The target is the alcohol dehydrogenase catalytic domain-containing protein from Streptomyces mirabilis.

Target sequence: MFSGKAWRVERFGTPREAVRLQDMTWEEPKPGQVLIRVRTAGTGFPDLLRATGRFPLLGDPPFGLGEEATGEVVAVPPGSRFAPGDRATRITGFLEGWGGYAQYTYLREVSAVRARPRP

Starting minibinder sequence: MEDWYVELAEFIAEEAKKGNSFDGTYILFSPKGKTVFLVVSDNEARFFYLTDDGDIEEIESLSEV

Computed backbone of the complex, before any changes:
């Protein structure tokens, strides 16, 4: 279990109205997740649509921001193709409410790639 | 809606100066489509953008891009 801070959308609205820095915990990753300590996070048009209530498949607040993230792997489920210490990038579990604007997040393992290849 | 990224970045930067932050780099887009980096470190926030030539330049205001 990891603890840290995350930027969360708590309601639909402007960033000032809706976005809050929250204390959070991250439990051990489930199959299909890779838990990373975030170094860099990105947002895109889907994040904008979601935060303004215009992305209906993603549900209502609260949820995280940042559909892409890069960082150091800190935990993986059994049988994962990643290991603690790897650098990993790509898509967060944003459909499940996880975002990269956080000290930790879950990457979606099926999209994740190592930031540099292993020999 | 088109100002949402600017408002988000400015809000995060304002909060960092108050001590409400964690270190990290946020990648986002300006209204004109430029790639912008917001770098937060030690409760300081600095903005950069990626030029068309591939260089990184510091900016003082998101309205510049």
């Amino acid at each position: 279990m990891f603890s840290g801070k995350a930027w969360r959308v708590e309601r639909f609205g402007t960033p000032r109205e809706a976005v809050r820095l929250q204390d959070m915990t991250w439990e051990e990753p489930k199959p299909g997740q890779v838990l990373i300590r975030v170094r860099t996070a990105g947002t895109g048009f889907p994040d904008l649509l979601r935060a303004t209530g215009r992305f209906p498949l993603l549900g209502d607040p609260p949820f995280g921001l940042g559909e892409e993230a890069t960082g150091e792997v800190v935990a993986v489920p059994p049988g994962s193709r990643f290991a603690p210490g790897d650098r990993a990038t790509r898509i967060t579990g944003f459909l499940e409410g996880w975002g990269g604007y956080a000290q930790y997040t879950y990457l979606r393992e099926v999209s994740a790639v190592r930031a540099r290849p292993r020999p | 809606m088109e100002d949402w990224y600017v408002e988000l970045a400015e809000f995060i930067a304002e909060e960092a100066k108050k001590g409400n932050s964690f270190d990290g780099t946020y990648i986002l887009f300006s209204p004109k489509g430029k790639t912008v980096f917001l770098v937060v470190s030690d409760n300081e926030a600095r903005f950069f953008y990626l030029t068309d030539d591939g260089d990184i330049e510091e900016i003082e205001s998101l309205s510049e891009v």

All structures and binding outcomes here were predicted by computation, and none was measured.

## Variant 1

Together, E15V, F22H and G24S in the binder were expected to lower affinity sharply. In the parent, here the starting design, E15 lay against target W7, loop residue F22 nestled among target K5, W7, L21, A102 and Q103, and G24 grazed target R39. The variant could not be placed reliably. Polar histidine may have suited the phenylalanine's site poorly, but the changes could not be judged separately.

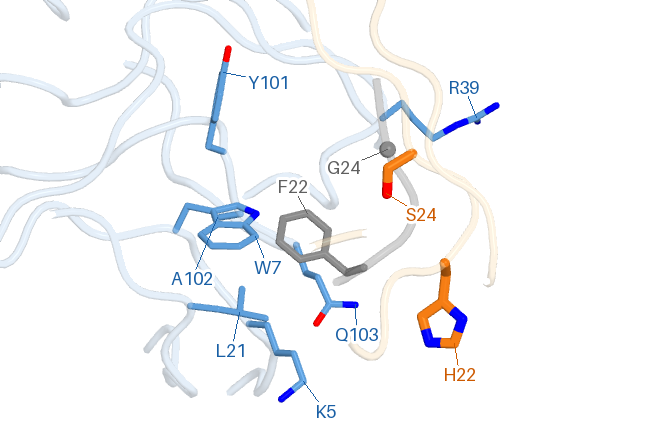
F22H and G24S overlaid on the parent's pose near target K5, W7, L21 and R39, with old side chains gray, new ones orange and target residues blue. These views use one predicted model apiece and draw its polar contacts as dashes; only those that persist from model to model count as bonds in the text.

## Variant 2

For the W4V and T25W variant, binding was predicted to be weaker than the parent's. Binder W4, in the first helix, had covered target P15, L48, A51 and L65; valine reached P15, L48 and T52. Binder Y5 also lost its hydrogen bond to the target's G44 backbone. Strand position 25 kept its backbone bonds to target R39 and A41, so the smaller hydrophobic surface at position 4 seemed the likelier cause.

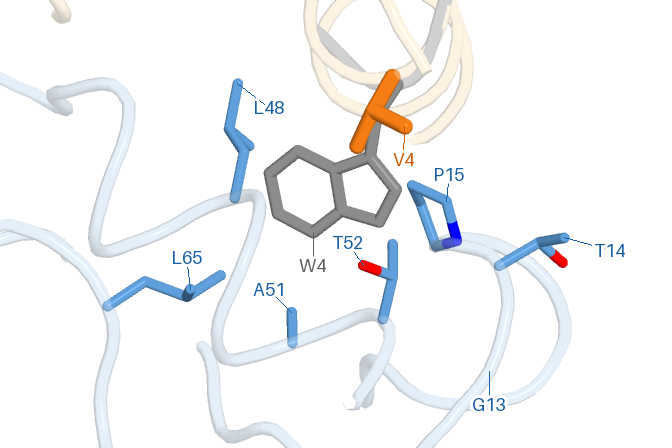
W4V beside target P15, L48, A51, T52 and L65.

## Variant 3

Against the parent, F11Y, G24A and Y26F were predicted to make a better binder. Binder Y11 kept phenylalanine's contacts with target R16 and V19, added W7 and P15, and hydrogen-bonded to the V19 backbone. Binder F26 traded a hydrogen bond to target W7 for nonpolar contact, while position 24 still only brushed target R39. Either aromatic change might have improved the fit around target W7. This variant became the parent.

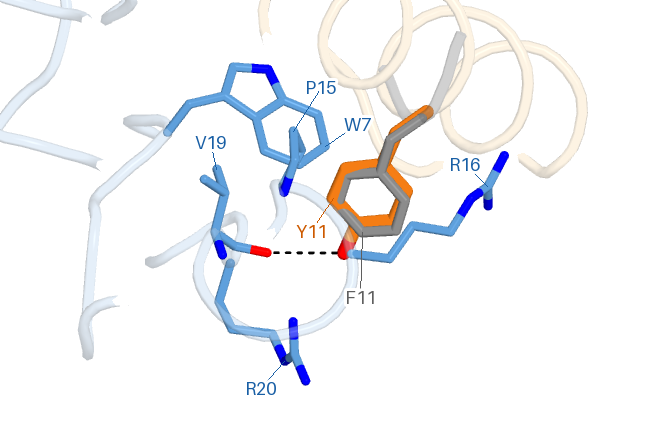
F11Y among target W7, P15, R16 and V19.

## Variant 4

The predicted consequence of L8Y, E14K and F22W was greatly weakened binding. No dependable bound arrangement emerged. Binder L8 had sat among target P15, V19, L65 and Y101, and F22 beside target W7 and L21, so larger rings may have crowded either site. Lysine at position 14 also put a positive charge where glutamate had formed a salt bridge with target R16.

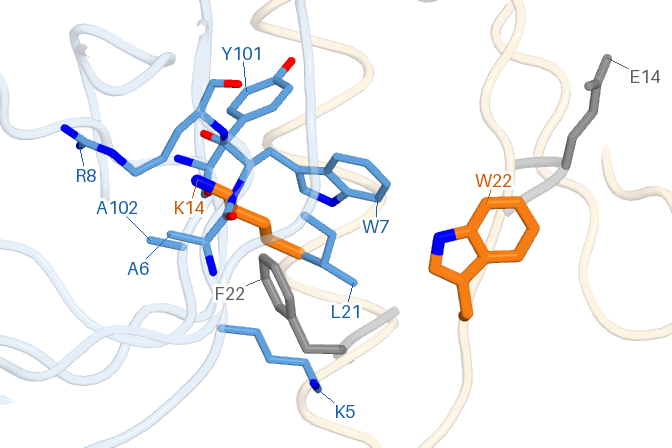
F22W and E14K overlaid on the parent's pose, with target K5, W7, L21 and Y101.

## Variant 5

As I read the prediction, M1G, E7M and I27L were a non-event for binding. Glycine gave up faint contacts with target L48 and R54, while binder M7 touched target T14 as well as P15. Binder L27 retained only its backbone pairing with target A41, losing T40, T43 and Y101. The contacts did not explain why this cost so little. The parent stayed.

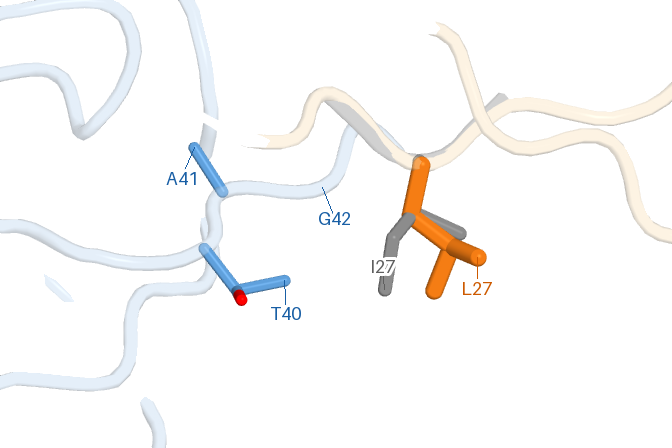
I27L alongside target T40, A41 and G42.

## Variant 6

Y11W with T25A was likely a setback for predicted binding. Tryptophan kept the hydrogen bond to the target's V19 backbone but no longer rested against target W7 or V19. Binder A25 preserved threonine's contacts with target R39, T40 and A41, as suits a position working mainly through its backbone. This pointed to a poorer fit of the larger ring at position 11.

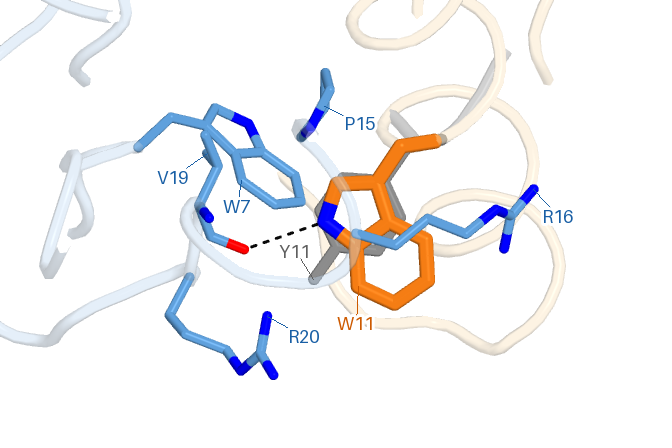
Y11W near target W7, P15, R16 and V19.

## Variant 7

Y5F, A24L and L50E in the binder were expected to leave affinity intact. Without its hydroxyl, position 5 lost the hydrogen bond to target G44, but its ring lay against target T43, G44 and L48. Binder L24 reached target V38, R39 and Y101, binder W4 lost target V19, and position 50 remained outside the interface. Gains and losses may have cancelled, and the variant was not kept.

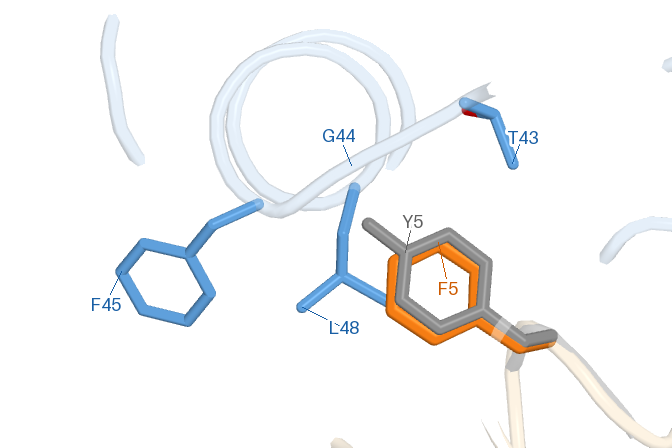
Y5F beside target T43, G44, F45 and L48.

## Variant 8

For the Y5F and F29P variant, binding was expected to be stronger than the parent's. Binder F5 gave up the hydrogen bond to target G44 and settled against T43, G44, F45 and L48, a patch plausibly suited to a nonpolar ring. Position 29 skimmed target T43 before and after, though proline may have restrained the strand. Since Y5F had also appeared in a neutral variant, it could not take sole credit. Both changes were carried forward.

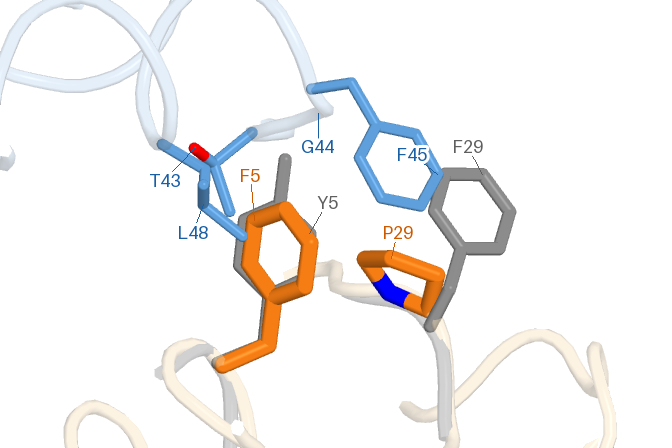
Y5F and F29P with target T43, G44, F45 and L48.

## Variant 9

Against the parent, F5E, I12L and A24N were predicted to make a far poorer binder. Glutamate at position 5 kept only target L48, losing T43, G44 and F45. Binder L12 still met target W7 and Y101, and N24 gained a hydrogen bond to the target's T40 backbone. The likeliest problem was replacing a well-seated ring with a charge that prefers water.

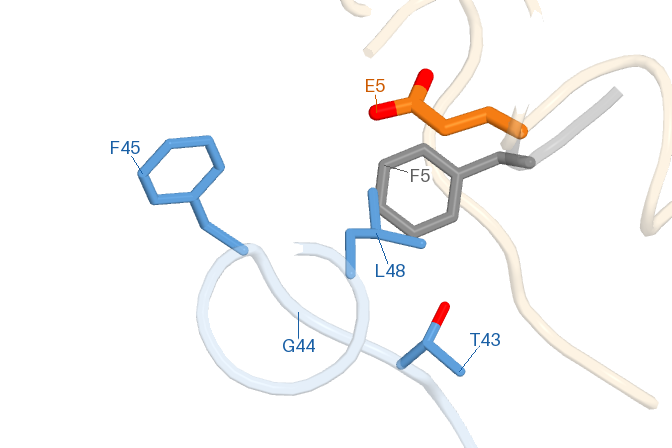
F5E near target T43, G44, F45 and L48.

## Variant 10

The computed consequence of W4F, Y11D and F22Y was preserved binding. Binder F4 still covered target P15, L48, A51 and T52, though it lost G13 and L65. Binder Y22 exchanged contact with target W7 for a hydrogen bond to the A102 backbone. Position 11 lost its aromatic contacts, but binder D11 and E10 formed salt bridges with target R16 in place of binder E14, perhaps compensating. The parent was retained.

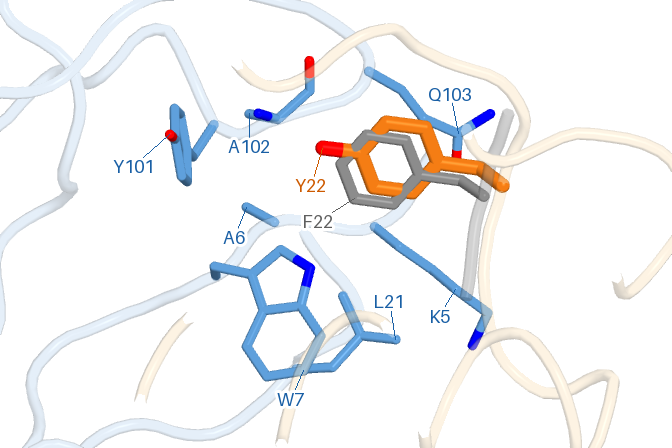
F22Y among target K5, W7, L21, A102 and Q103.

## Variant 11

To my eye, I12S, N20E and S21T were a large predicted loss for binding. Binder S12 still touched target W7 and Y101, even hydrogen-bonding to the latter, and loop positions 20 and 21 remained peripheral. However, binder F26 lost target W7, and I27 lost its backbone bond to target Y101. A small polar residue at position 12 may have given the binder's strand less support.

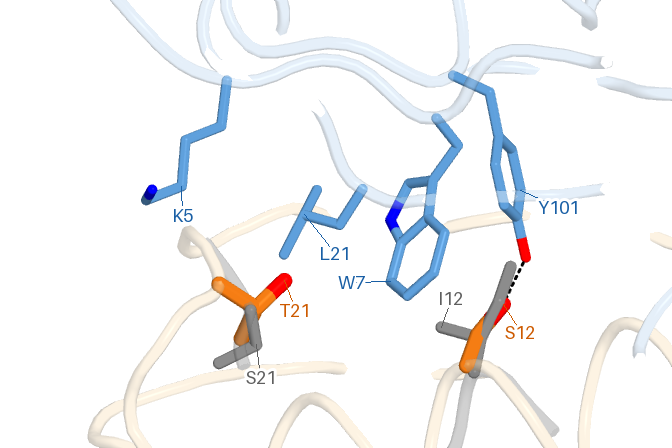
I12S and S21T with target K5, W7, L21 and Y101.

## Variant 12

M1S, L28M and L50E were likely an improvement in modelled binding. Serine gave up methionine's contacts with target F45 and L48, position 28 still only grazed target T43 and Y101, and position 50 stayed off the interface. Elsewhere, binder E7 gained hydrogen bonds to target T14 and the R16 backbone. The changed residues' own contacts did not explain the gain, which may have been indirect. This variant became the parent.

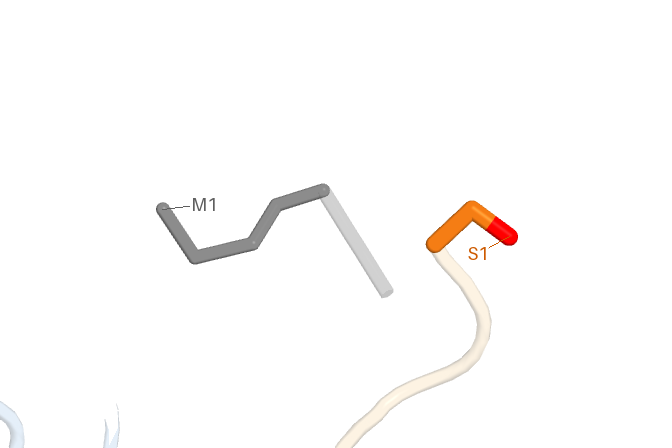
M1S with the old binder overlaid on the new pose and no target residue near enough to draw.

## Variant 13

L8R, E15K and S21D in the binder were expected to lower affinity severely. The prediction gave no trustworthy placement. Binder L8 had occupied a hydrophobic patch of target P15, V19 and L65, where burying arginine's charge would probably be costly. Reversing the charge at position 15, beside target W7, or adding one at peripheral position 21 could also have contributed.

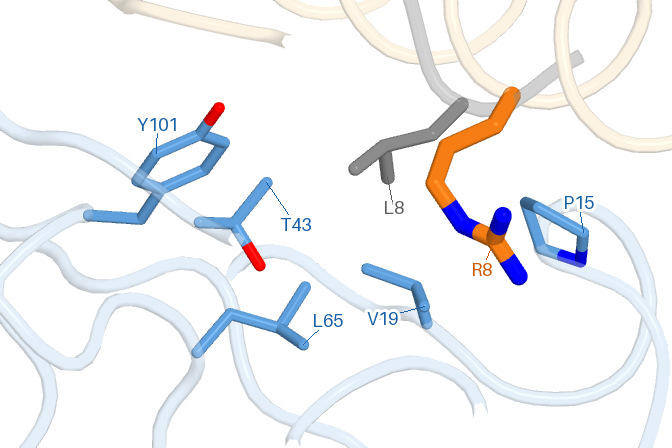
L8R overlaid on the parent's pose near target P15, V19, L65 and Y101.

## Variant 14

For the W4T, L8F and S21F variant, predicted binding was much weaker than the parent's. Threonine kept target P15 but lost L48, A51 and the hydrogen bond to G13. Binder F8 gained target L48 and Y101 while losing V19, and position 21 stayed marginal. Binder F5 also came away from target T43, G44 and L48, suggesting that redistributing bulk along the helix had unseated it.

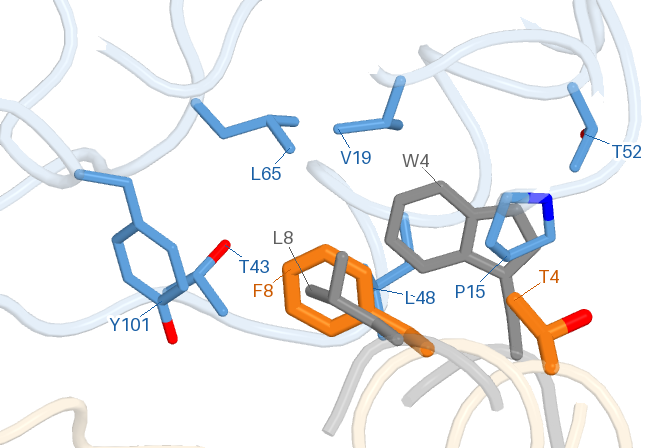
L8F and W4T among target P15, V19, L48, L65 and Y101.

## Variant 15

Against the parent, L8F, N20L and I27E were predicted to make a poorer binder. Binder F8 kept leucine's partners and added target Y101, while position 20 remained peripheral. Binder E27 preserved the backbone hydrogen bonds but lost isoleucine's close fit against target T40 and A41. Charge on the strand or extra bulk at position 8 could have been responsible.

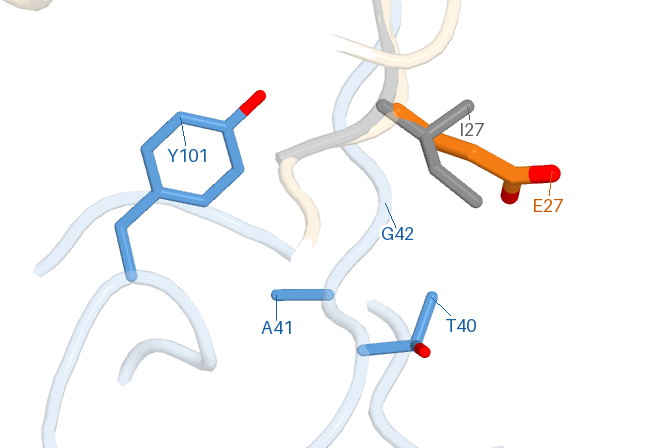
I27E alongside target T40, A41, G42 and Y101.

## Variant 16

The expected consequence of E2A, K34Y and D55E was preserved binding. None of these positions had engaged the target consistently, and only A2 now did, at target F45. Elsewhere, binder W4 gained target T52 and I27 bonded to target T43, while E7 lost target T14 and R16. These shifts apparently balanced, and the parent stayed.

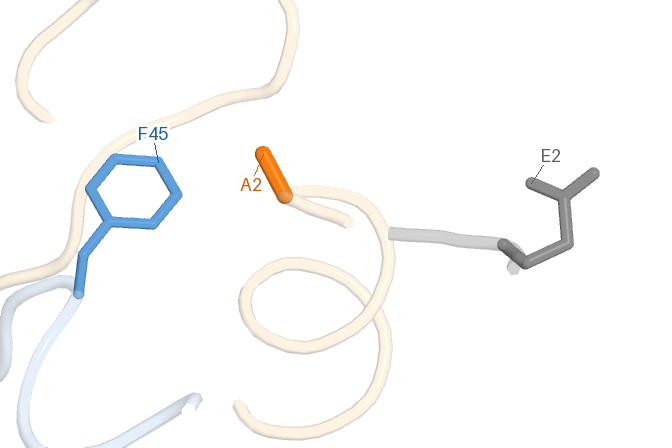
E2A near target F45, with the old binder overlaid on the new pose.

## Variant 17

As I saw it, S1M and F5Y were a predicted loss for binding. Both restored starting residues. Binder M1 regained target F45 and L48, while Y5 hydrogen-bonded to the target's G44 and F45 backbone but lost the ring's nonpolar contact with F45. New hydrogen bonds may not repay the cost of removing a hydroxyl from water, although neither change was isolated.

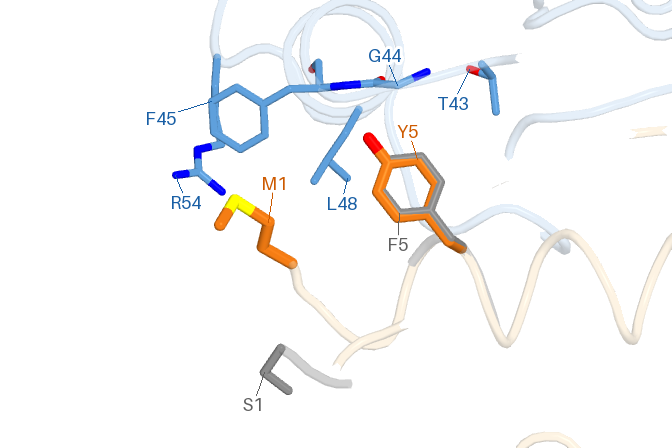
F5Y and S1M with target G44, F45, L48 and R54.

## Variant 18

E10D with I27Q was likely a wash for predicted affinity. Position 10 stayed at the fringe of target R16, and binder L8 lost target L65. Glutamine lost isoleucine's fit against target T40 and A41 but maintained backbone bonds to A41, T43 and Y101. This suggested that the backbone mattered more than a hydrophobic side chain at position 27. Neither change was kept.

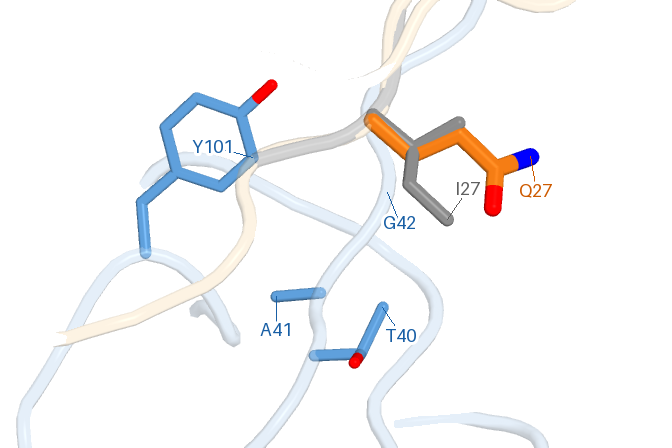
I27Q beside target T40, A41, G42 and Y101.

## Variant 19

E7F and I12V in the binder were expected to leave affinity about the same. Binder F7 lay against target P15 and R16 without glutamate's hydrogen bonds, which therefore seemed dispensable. The shorter V12 kept target W7 but lost Y101. Binder W4 picked up target V19, D47 and Y101 while losing G13 and A51, possibly compensating. The parent was retained.

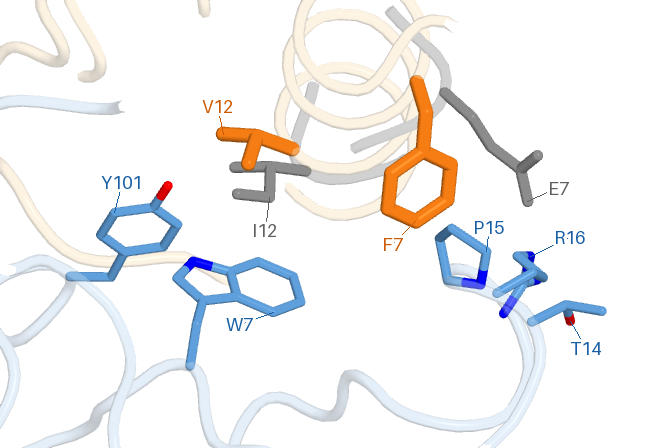
E7F and I12V with target W7, T14, P15, R16 and Y101.

## What this target wants

The best design was variant 12, predicted to bind far better than the start. It carried M1S, Y5F, F11Y, G24A, Y26F, L28M, F29P and L50E.

Final sequence: SEDWFVELAEYIAEEAKKGNSFDATFIMPSPKGKTVFLVVSDNEARFFYETDDGDIEEIESLSEV

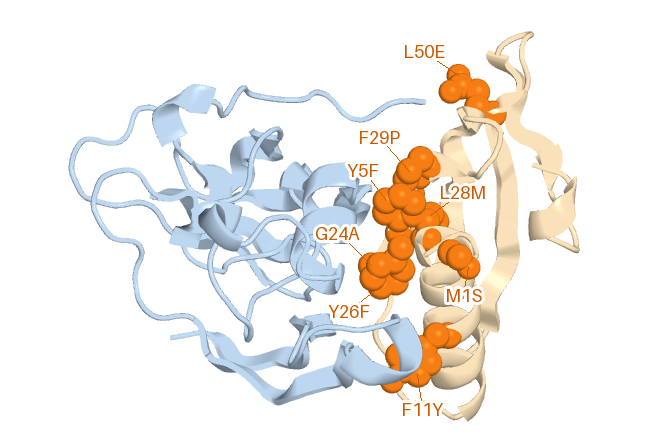
The whole final complex, with the target pale blue, the binder pale orange and side chains that differ from the start as orange spheres.

The predictions favored a binder helix with a largely hydrophobic face: an aromatic at position 4 over target P15, L48 and A51, phenylalanine at 5 against target T43 to F45, leucine at 8 against target V19 and L65, and isoleucine or valine at 12 beside target W7. Binder Y11 joined ring contacts to a hydrogen bond with the target's V19 backbone, though aspartate was tolerated in one combination. Binder E14 supplied an acidic partner for target R16, and E15 rested on target W7.

Beyond the helix, they favored phenylalanine or tyrosine at binder position 22 near target L21, and phenylalanine at 26 against target W7 and Y101. Binder positions 25 and 27 paired with the target's strand through their backbones, and 27 accepted leucine or glutamine as well as isoleucine.

Because changes came in groups, the cautions remained inferences. The predictions disfavored variants with small residues at binder position 4, charge at 5, 8 or 27, rings at 8, serine at 12, or tryptophan at 11, as well as those that replaced E15 or put histidine or tryptophan at 22.